# Substitutions in a minibinder against a Streptomyces plasmid stabilization protein

The target is a plasmid stabilization protein from Streptomyces.

Target sequence: MSHEVVWETDAVNAAAGFLADDPAGLRALVDGIDALATEQRPKNSAPWGTDKRRLRVGRYRAIYRIDDGTVTVLVLHVGRGAAA

Starting binder sequence: SPEEERKKKIMKKLVKKLKNLVIEMANTTDPKEREKKKEKIEKTIDKLLKISDSLEDKKDPDTQQIAATILQYWIEFKRLQ

This is the structural model for those sequences.
């Protein structure tokens, strides 16, 4: 394991809100976020502001921060866009 | 409705099973036994997602709390792999 992936409570609660109505999409999101453990800057991500990145998995977006000092990826926010 | 309460009751039992399996996997070092627990965890998550998809009221607070708990253990499961 390279980096520990930790979700803030707000991100867990937001993702949980999608579980019942889009289980397949959420499974893909959980897998995509977990993959940040071994590749923190994947092709489906981009810089977001000064110290964050935005990951796109299907309909979903995650805002996260890489902390190389603590070897942690912190997932700060999960959202779902209108555009597929 | 009685059918919705039955589904939630089943989900709560499966969440307890999920929790126990994740704890057991965290305490298992043998690769063969870890793989067996991984398979059981995956099946349990699949069952939970199917029941969750079938709920009529997906927005009620009880359903949201169950979903948050499922996701917490699902995330922990990913960290163990």
């Amino acid at each position: 394991m390279s980096h520990e992936v930790v979700w803030e409570t707000d991100a867990v609660n937001a993702a949980a809100g999608f579980l019942a109505d889009d289980p397949a999409g959420l499974r893909a999101l959980v897998d995509g976020i977990d993959a940040l453990a071994t590749e923190q800057r994947p092709k489906n991500s981009a810089p977001w502001g000064t110290d964050k990145r935005r990951l796109r998995v299907g309909r979903y977006r995650a805002i996260y921060r890489i902390d190389d000092g603590t070897v942690t990826v912190l997932v700060l926010h999960v959202g779902r866009g209108a555009a597929a | 409705s009685p059918e919705e309460e039955r589904k939630k009751k089943i989900m709560k039992k499966l969440v307890k099973k999920l929790k126990n399996l994740v704890i057991e996997m965290a305490n298992t070092t043998d690769p063969k036994e870890r793989e067996k627990k991984k398979e059981k965890i995956e099946k349990t998550i699949d069952k939970l997602l199917k029941i969750s998809d079938s709920l009529e009221d997906k927005k009620d607070p009880d359903t949201q709390q169950i979903a948050a708990t499922i996701l917490q253990y699902w995330i922990e499961f990913k960290r163990l792999q």

Every structure and every effect on binding described here comes from computation, not from experiment.

## Trial 1: W74L

Should the binder carry W74L, in helix 3, its predicted affinity falls sharply. Tryptophan lies against target R27 and V30, whereas leucine reaches only V30. Binder A67 also loses target L19, and binder K78 loses V30, so the broad ring may help seat the whole helix. The starting sequence remains the working design.

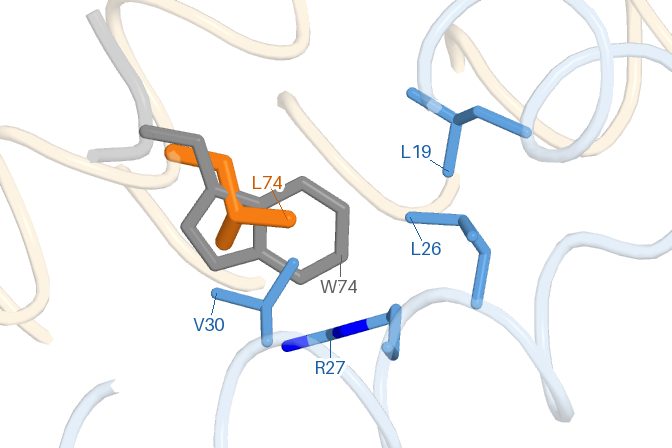
W74L, with the old side chain in gray, the new one in orange, and target L19, L26, R27 and V30 in blue. The close-ups each come from a single predicted structure, whose polar contacts are dashed; the discussion ignores those that don't recur across predictions.

## Trial 2: I75F

My read on I75F, in helix 3, is a large loss in predicted affinity. Isoleucine rests against target W7, but the phenylalanine cannot be placed reliably. The ring may be too bulky, though there are no dependable contacts to confirm this. I75 stays.

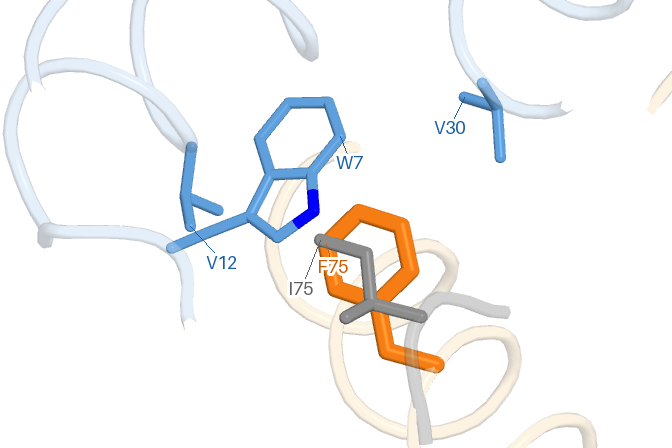
I75F beside target W7, V12 and V30.

## Trial 3: D46Y

Where D46Y is made in helix 2, modelled affinity drops steeply. Aspartate forms a salt bridge with target R27, which the neutral tyrosine only grazes. Losing the charge pair is the likely cost, and the working design keeps D46.

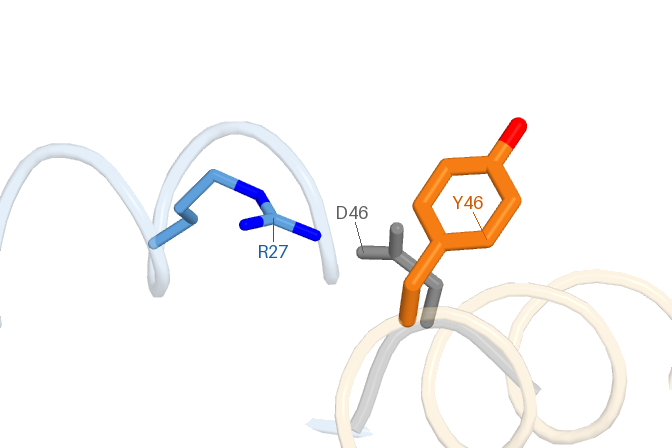
D46Y beside target R27.

## Trial 4: R79Y

Should helix 3 carry R79Y, affinity is expected to fall a long way. Arginine only skims target E4 and V5 here, while tyrosine settles against E4. The added contact does not explain the loss, although a rigid aromatic ring may be a poor neighbor for this acidic spot. The substitution is dropped.

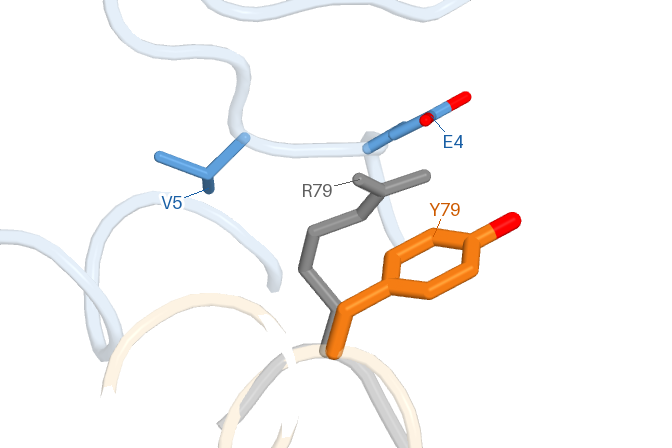
R79Y with target E4 and V5.

## Trial 5: A68L

For A68L, in helix 3, the prediction is a gain in affinity. Alanine scarcely reaches target V12, N13 and A16, whereas leucine sits against A16. Binder I75 gains contact with target V12, although binder A67 loses A16. The larger nonpolar side chain probably fills space left over the small target alanine. A68L enters the working design.

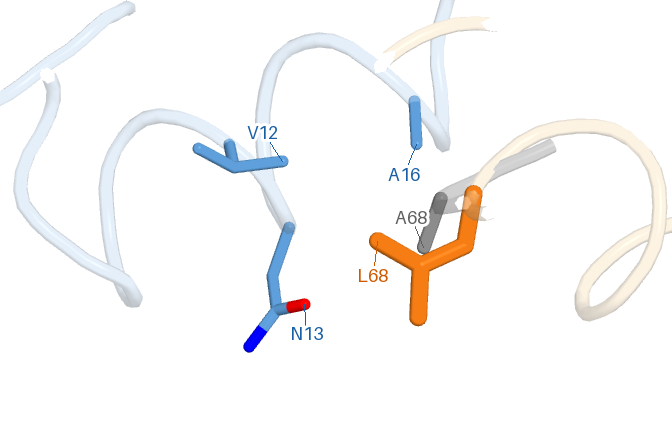
A68L with target V12, N13 and A16.

## Trial 6: I70F

Where I70F is made in helix 3, computed affinity climbs. Both side chains meet target L19, but their neighbors adjust. Binder S52 gains target L19 and P23, and binder A67 regains A16, while binder L49 and L71 lose L19 and V12, respectively. The ring may cover the hydrophobic L19 better, or the benefit may come from those shifts. I70F is carried forward with A68L.

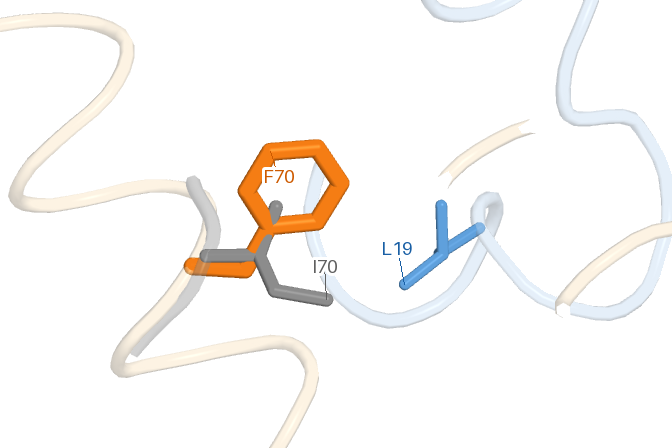
I70F next to target L19.

## Trial 7: I75K

Should the binder carry I75K, its predicted affinity falls. Lysine touches target W7 and V12 just as isoleucine does, so the contacts alone give no reason. Bringing a charge to this nonpolar patch plausibly carries a cost. I75 is retained.

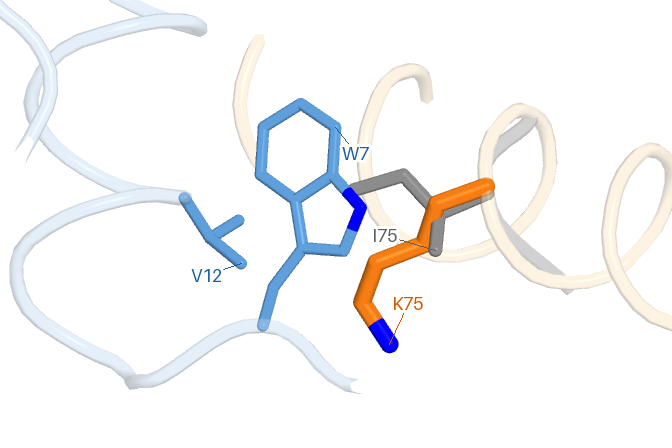
I75K next to target W7 and V12.

## Trial 8: R79V

My read on R79V is no real difference in predicted affinity. In the working design, arginine now hydrogen-bonds to the backbone of target V5. Valine gives up that bond and only brushes target E4 and V5, which suggests the bond contributes little. R79 stays.

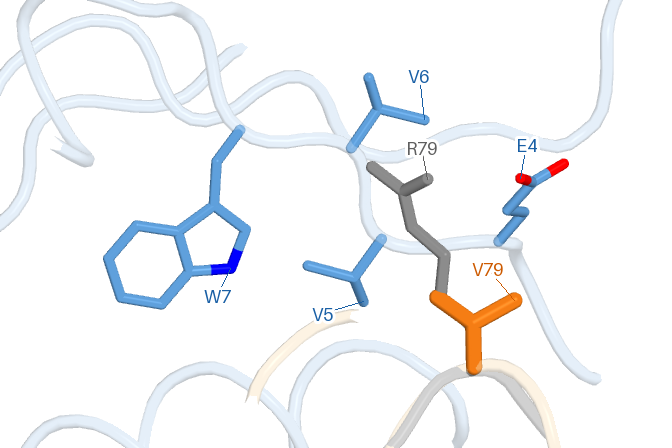
R79V alongside target E4, V5, V6 and W7.

## Trial 9: K58T

Where K58T is made, in the loop between helices 2 and 3, modelled affinity is preserved. Lysine lies against target A20 and D21 and donates a hydrogen bond to the A20 backbone. Threonine keeps only the packing against A20. The other interactions may be worth little because water competes for polar groups. The working design keeps K58.

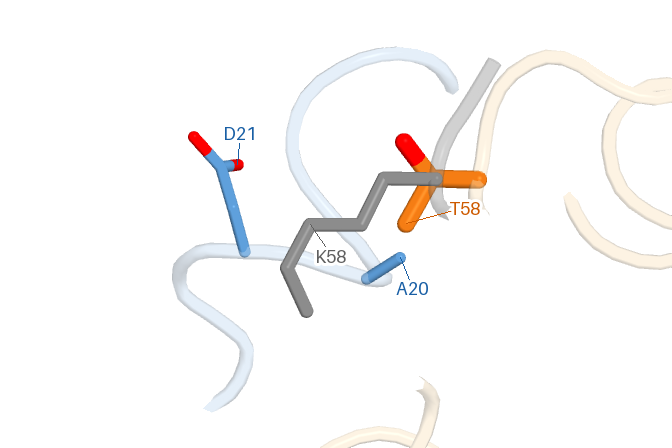
K58T near target A20 and D21.

## Trial 10: S52G

Should helix 2 carry S52G, affinity is expected to hold steady. Serine contacts target L19 and P23, while glycine hardly reaches them or A20. Binder L55 picks up target A20, and binder L71 loses target A15. Either these changes offset one another or the serine adds little. Glycine is not adopted.

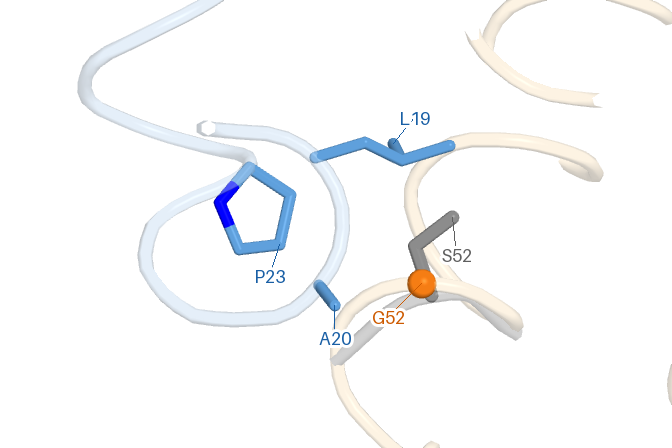
S52G near target L19, A20 and P23.

## Trial 11: I45V

For I45V, in helix 2, the prediction is essentially unchanged affinity. Both side chains make only glancing contact with target R27, so trimming a carbon probably removes nothing the interface relies on. I45 remains.

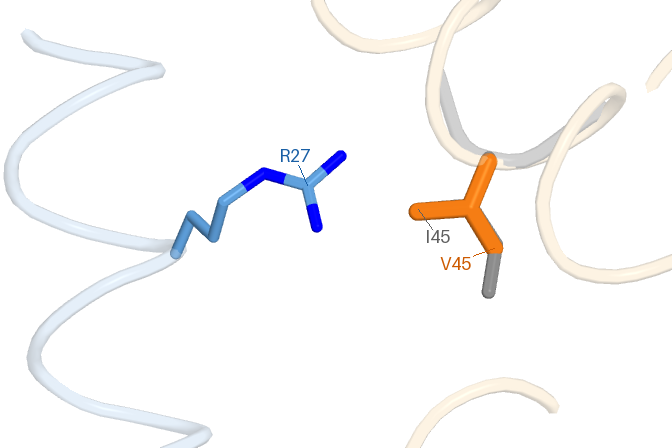
I45V with target R27.

## Trial 12: R79K

Where R79K is made, computed affinity stays level. Arginine's hydrogen bond to the backbone of target V5 gives way to a salt bridge from lysine to target E4, and binder L71 regains target V12. Since uncharged valine fares about as well, neither polar interaction seems decisive. The working design is unchanged.

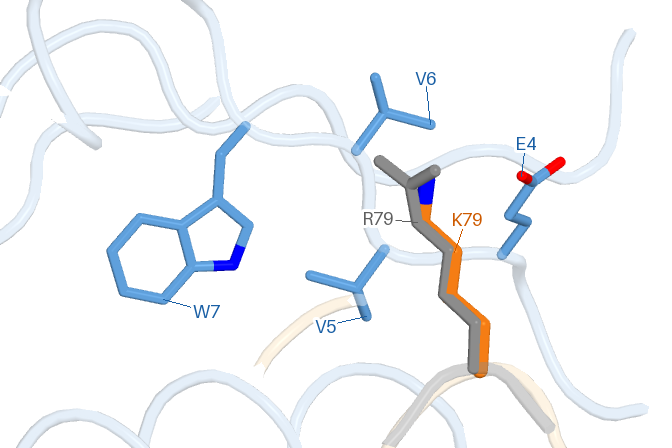
R79K alongside target E4, V5, V6 and W7.

## Trial 13: F70Y

Should the binder carry F70Y, its predicted affinity declines. The ring still meets target L19, and binder A67 and L71 gain A20 and L19, respectively. However, binder S52 loses target L19, A67 loses target A16, and binder K58 loses its hydrogen bond to the target backbone. The added hydroxyl may be hard to accommodate in this nonpolar setting. F70 stays.

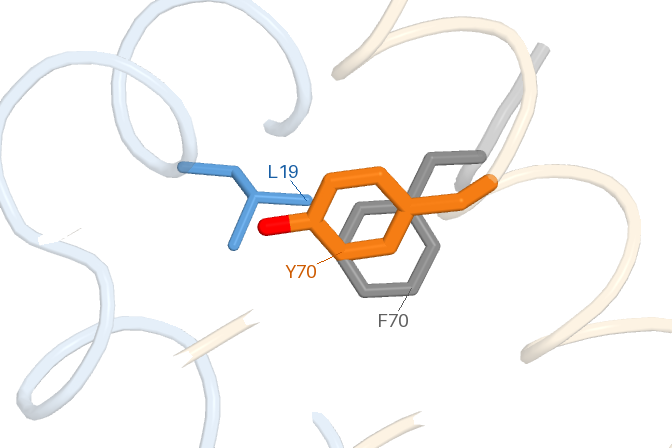
F70Y beside target L19.

## Trial 14: W74M

My read on W74M is a heavy loss in modelled affinity. Tryptophan here spans target L26, R27 and V30, and methionine leaves them for L19. Binder L71 gains target V12, but binder I75 loses it and binder L68 loses target N13. As with leucine, being hydrophobic seems insufficient without the ring's breadth. W74 is kept.

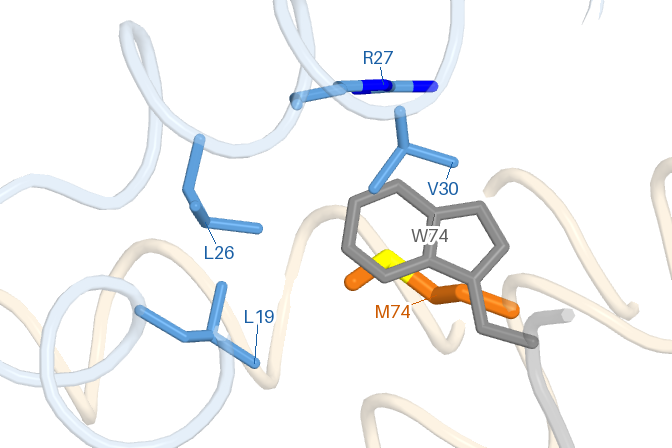
W74M among target L19, L26, R27 and V30.

## Trial 15: S52L

Where S52L is made, predicted affinity rises. Serine touches target L19 and P23, whereas leucine covers L19 and A20. Binder L71 recovers target V12, while binder A67, L68 and W74 lose A16, N13 and L26, respectively. Because glycine makes no difference here, the gain probably comes from added nonpolar surface more than from removing the hydroxyl. S52L joins A68L and I70F in the working design.

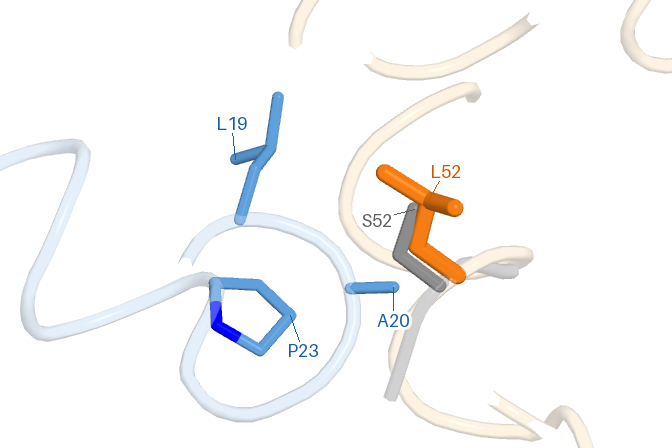
S52L with target L19, A20 and P23.

## Trial 16: D46E

Should the binder carry D46E, its computed affinity holds. Glutamate preserves the salt bridge to target R27. Set beside the tyrosine result, this suggests that negative charge matters more than exact length, perhaps because the arginine is flexible. D46 remains.

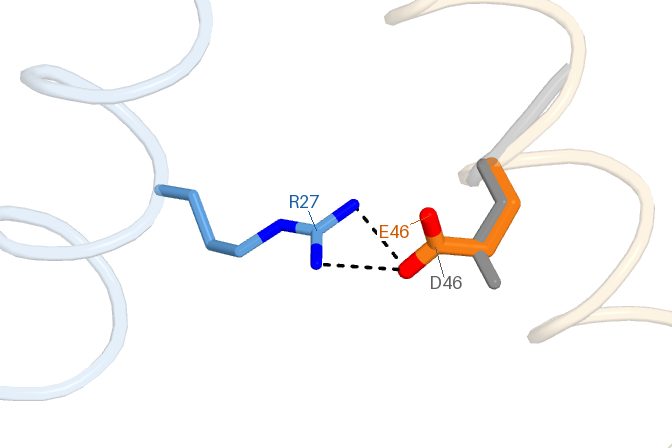
D46E next to target R27.

## Trial 17: I75M

For I75M, the prediction is a large loss in affinity. Methionine still meets target W7 and V12, but binder L71 loses V12 and binder K58 loses its hydrogen bond to target A20. With phenylalanine and lysine also faring poorly, isoleucine's compact, branched shape seems to matter beyond its hydrophobicity. The substitution is set aside.

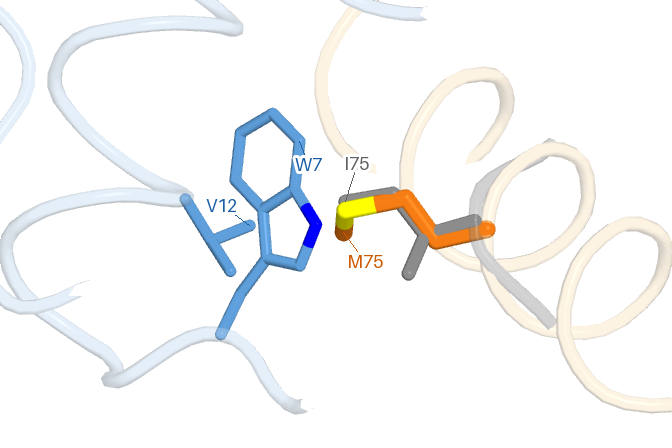
I75M beside target W7 and V12.

## Trial 18: K16E

Where K16E is made in the binder's helix 1, modelled affinity is maintained. Neither side chain has a lasting contact with the target, which probably explains why even a charge reversal is tolerated. The working design keeps K16.

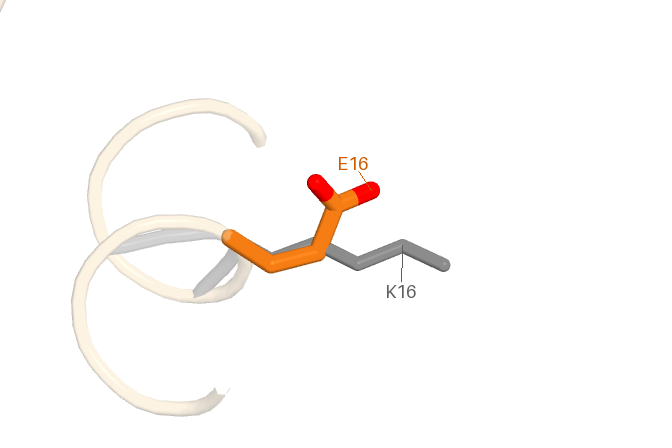
K16E on the binder, with no target residue near enough to be drawn.

## Trial 19: L71N

Should helix 3 carry L71N, affinity is expected to fall sharply. Leucine nestles against target V12, A15 and A16, while the placement of asparagine is too uncertain to describe its contacts. A polar amide is plausibly a poor match for that nonpolar surface. L71 stays.

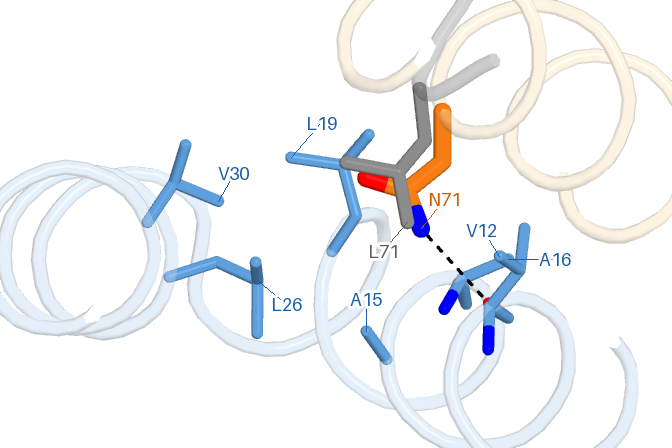
L71N among target V12, A15, A16, L19, L26 and V30.

## The final design

The highest-ranked variant combines S52L, A68L and I70F, and is predicted, with a confidently modelled interface, to bind far better than the starting design.

Final binder sequence: SPEEERKKKIMKKLVKKLKNLVIEMANTTDPKEREKKKEKIEKTIDKLLKILDSLEDKKDPDTQQIALTFLQYWIEFKRLQ

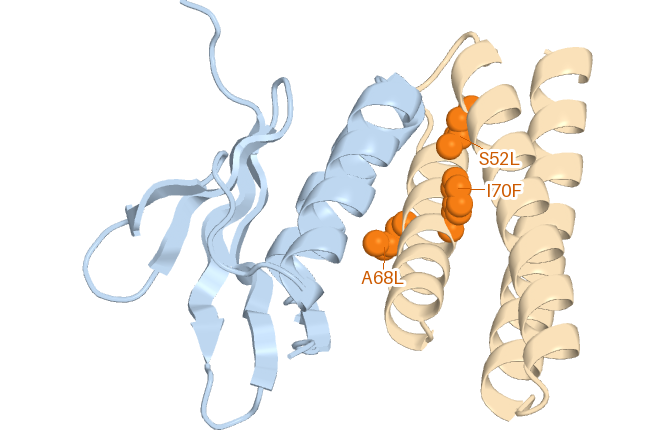
The whole final complex, with the target in pale blue, the binder in pale orange, and the side chains that differ from the start as orange spheres.

## What this target wants from a binder

The predictions favor generous nonpolar coverage of the target's helical surface around A16, L19 and A20. Leucine serves better than the small residues tried at binder positions 52 and 68, and phenylalanine serves better than isoleucine or tyrosine at 70.

They also favor keeping the anchors of helix 3: L71 against target V12, A15 and A16, W74 across target R27 and V30, and I75 against target W7 and V12. An acid at binder position 46, either aspartate or glutamate, pairs with target R27. Binder K78 forms a salt bridge with target D31, and binder L49 and A67 add nonpolar contact, though no trial tests these positions.

The substitutions tried at binder positions 16, 45 and 58 make little predicted difference, and 79 accepts arginine, lysine or valine. The predictions argue against tyrosine at 46 or 79, a polar amide at 71, a smaller hydrophobe at 74, and a longer or bulkier side chain at 75.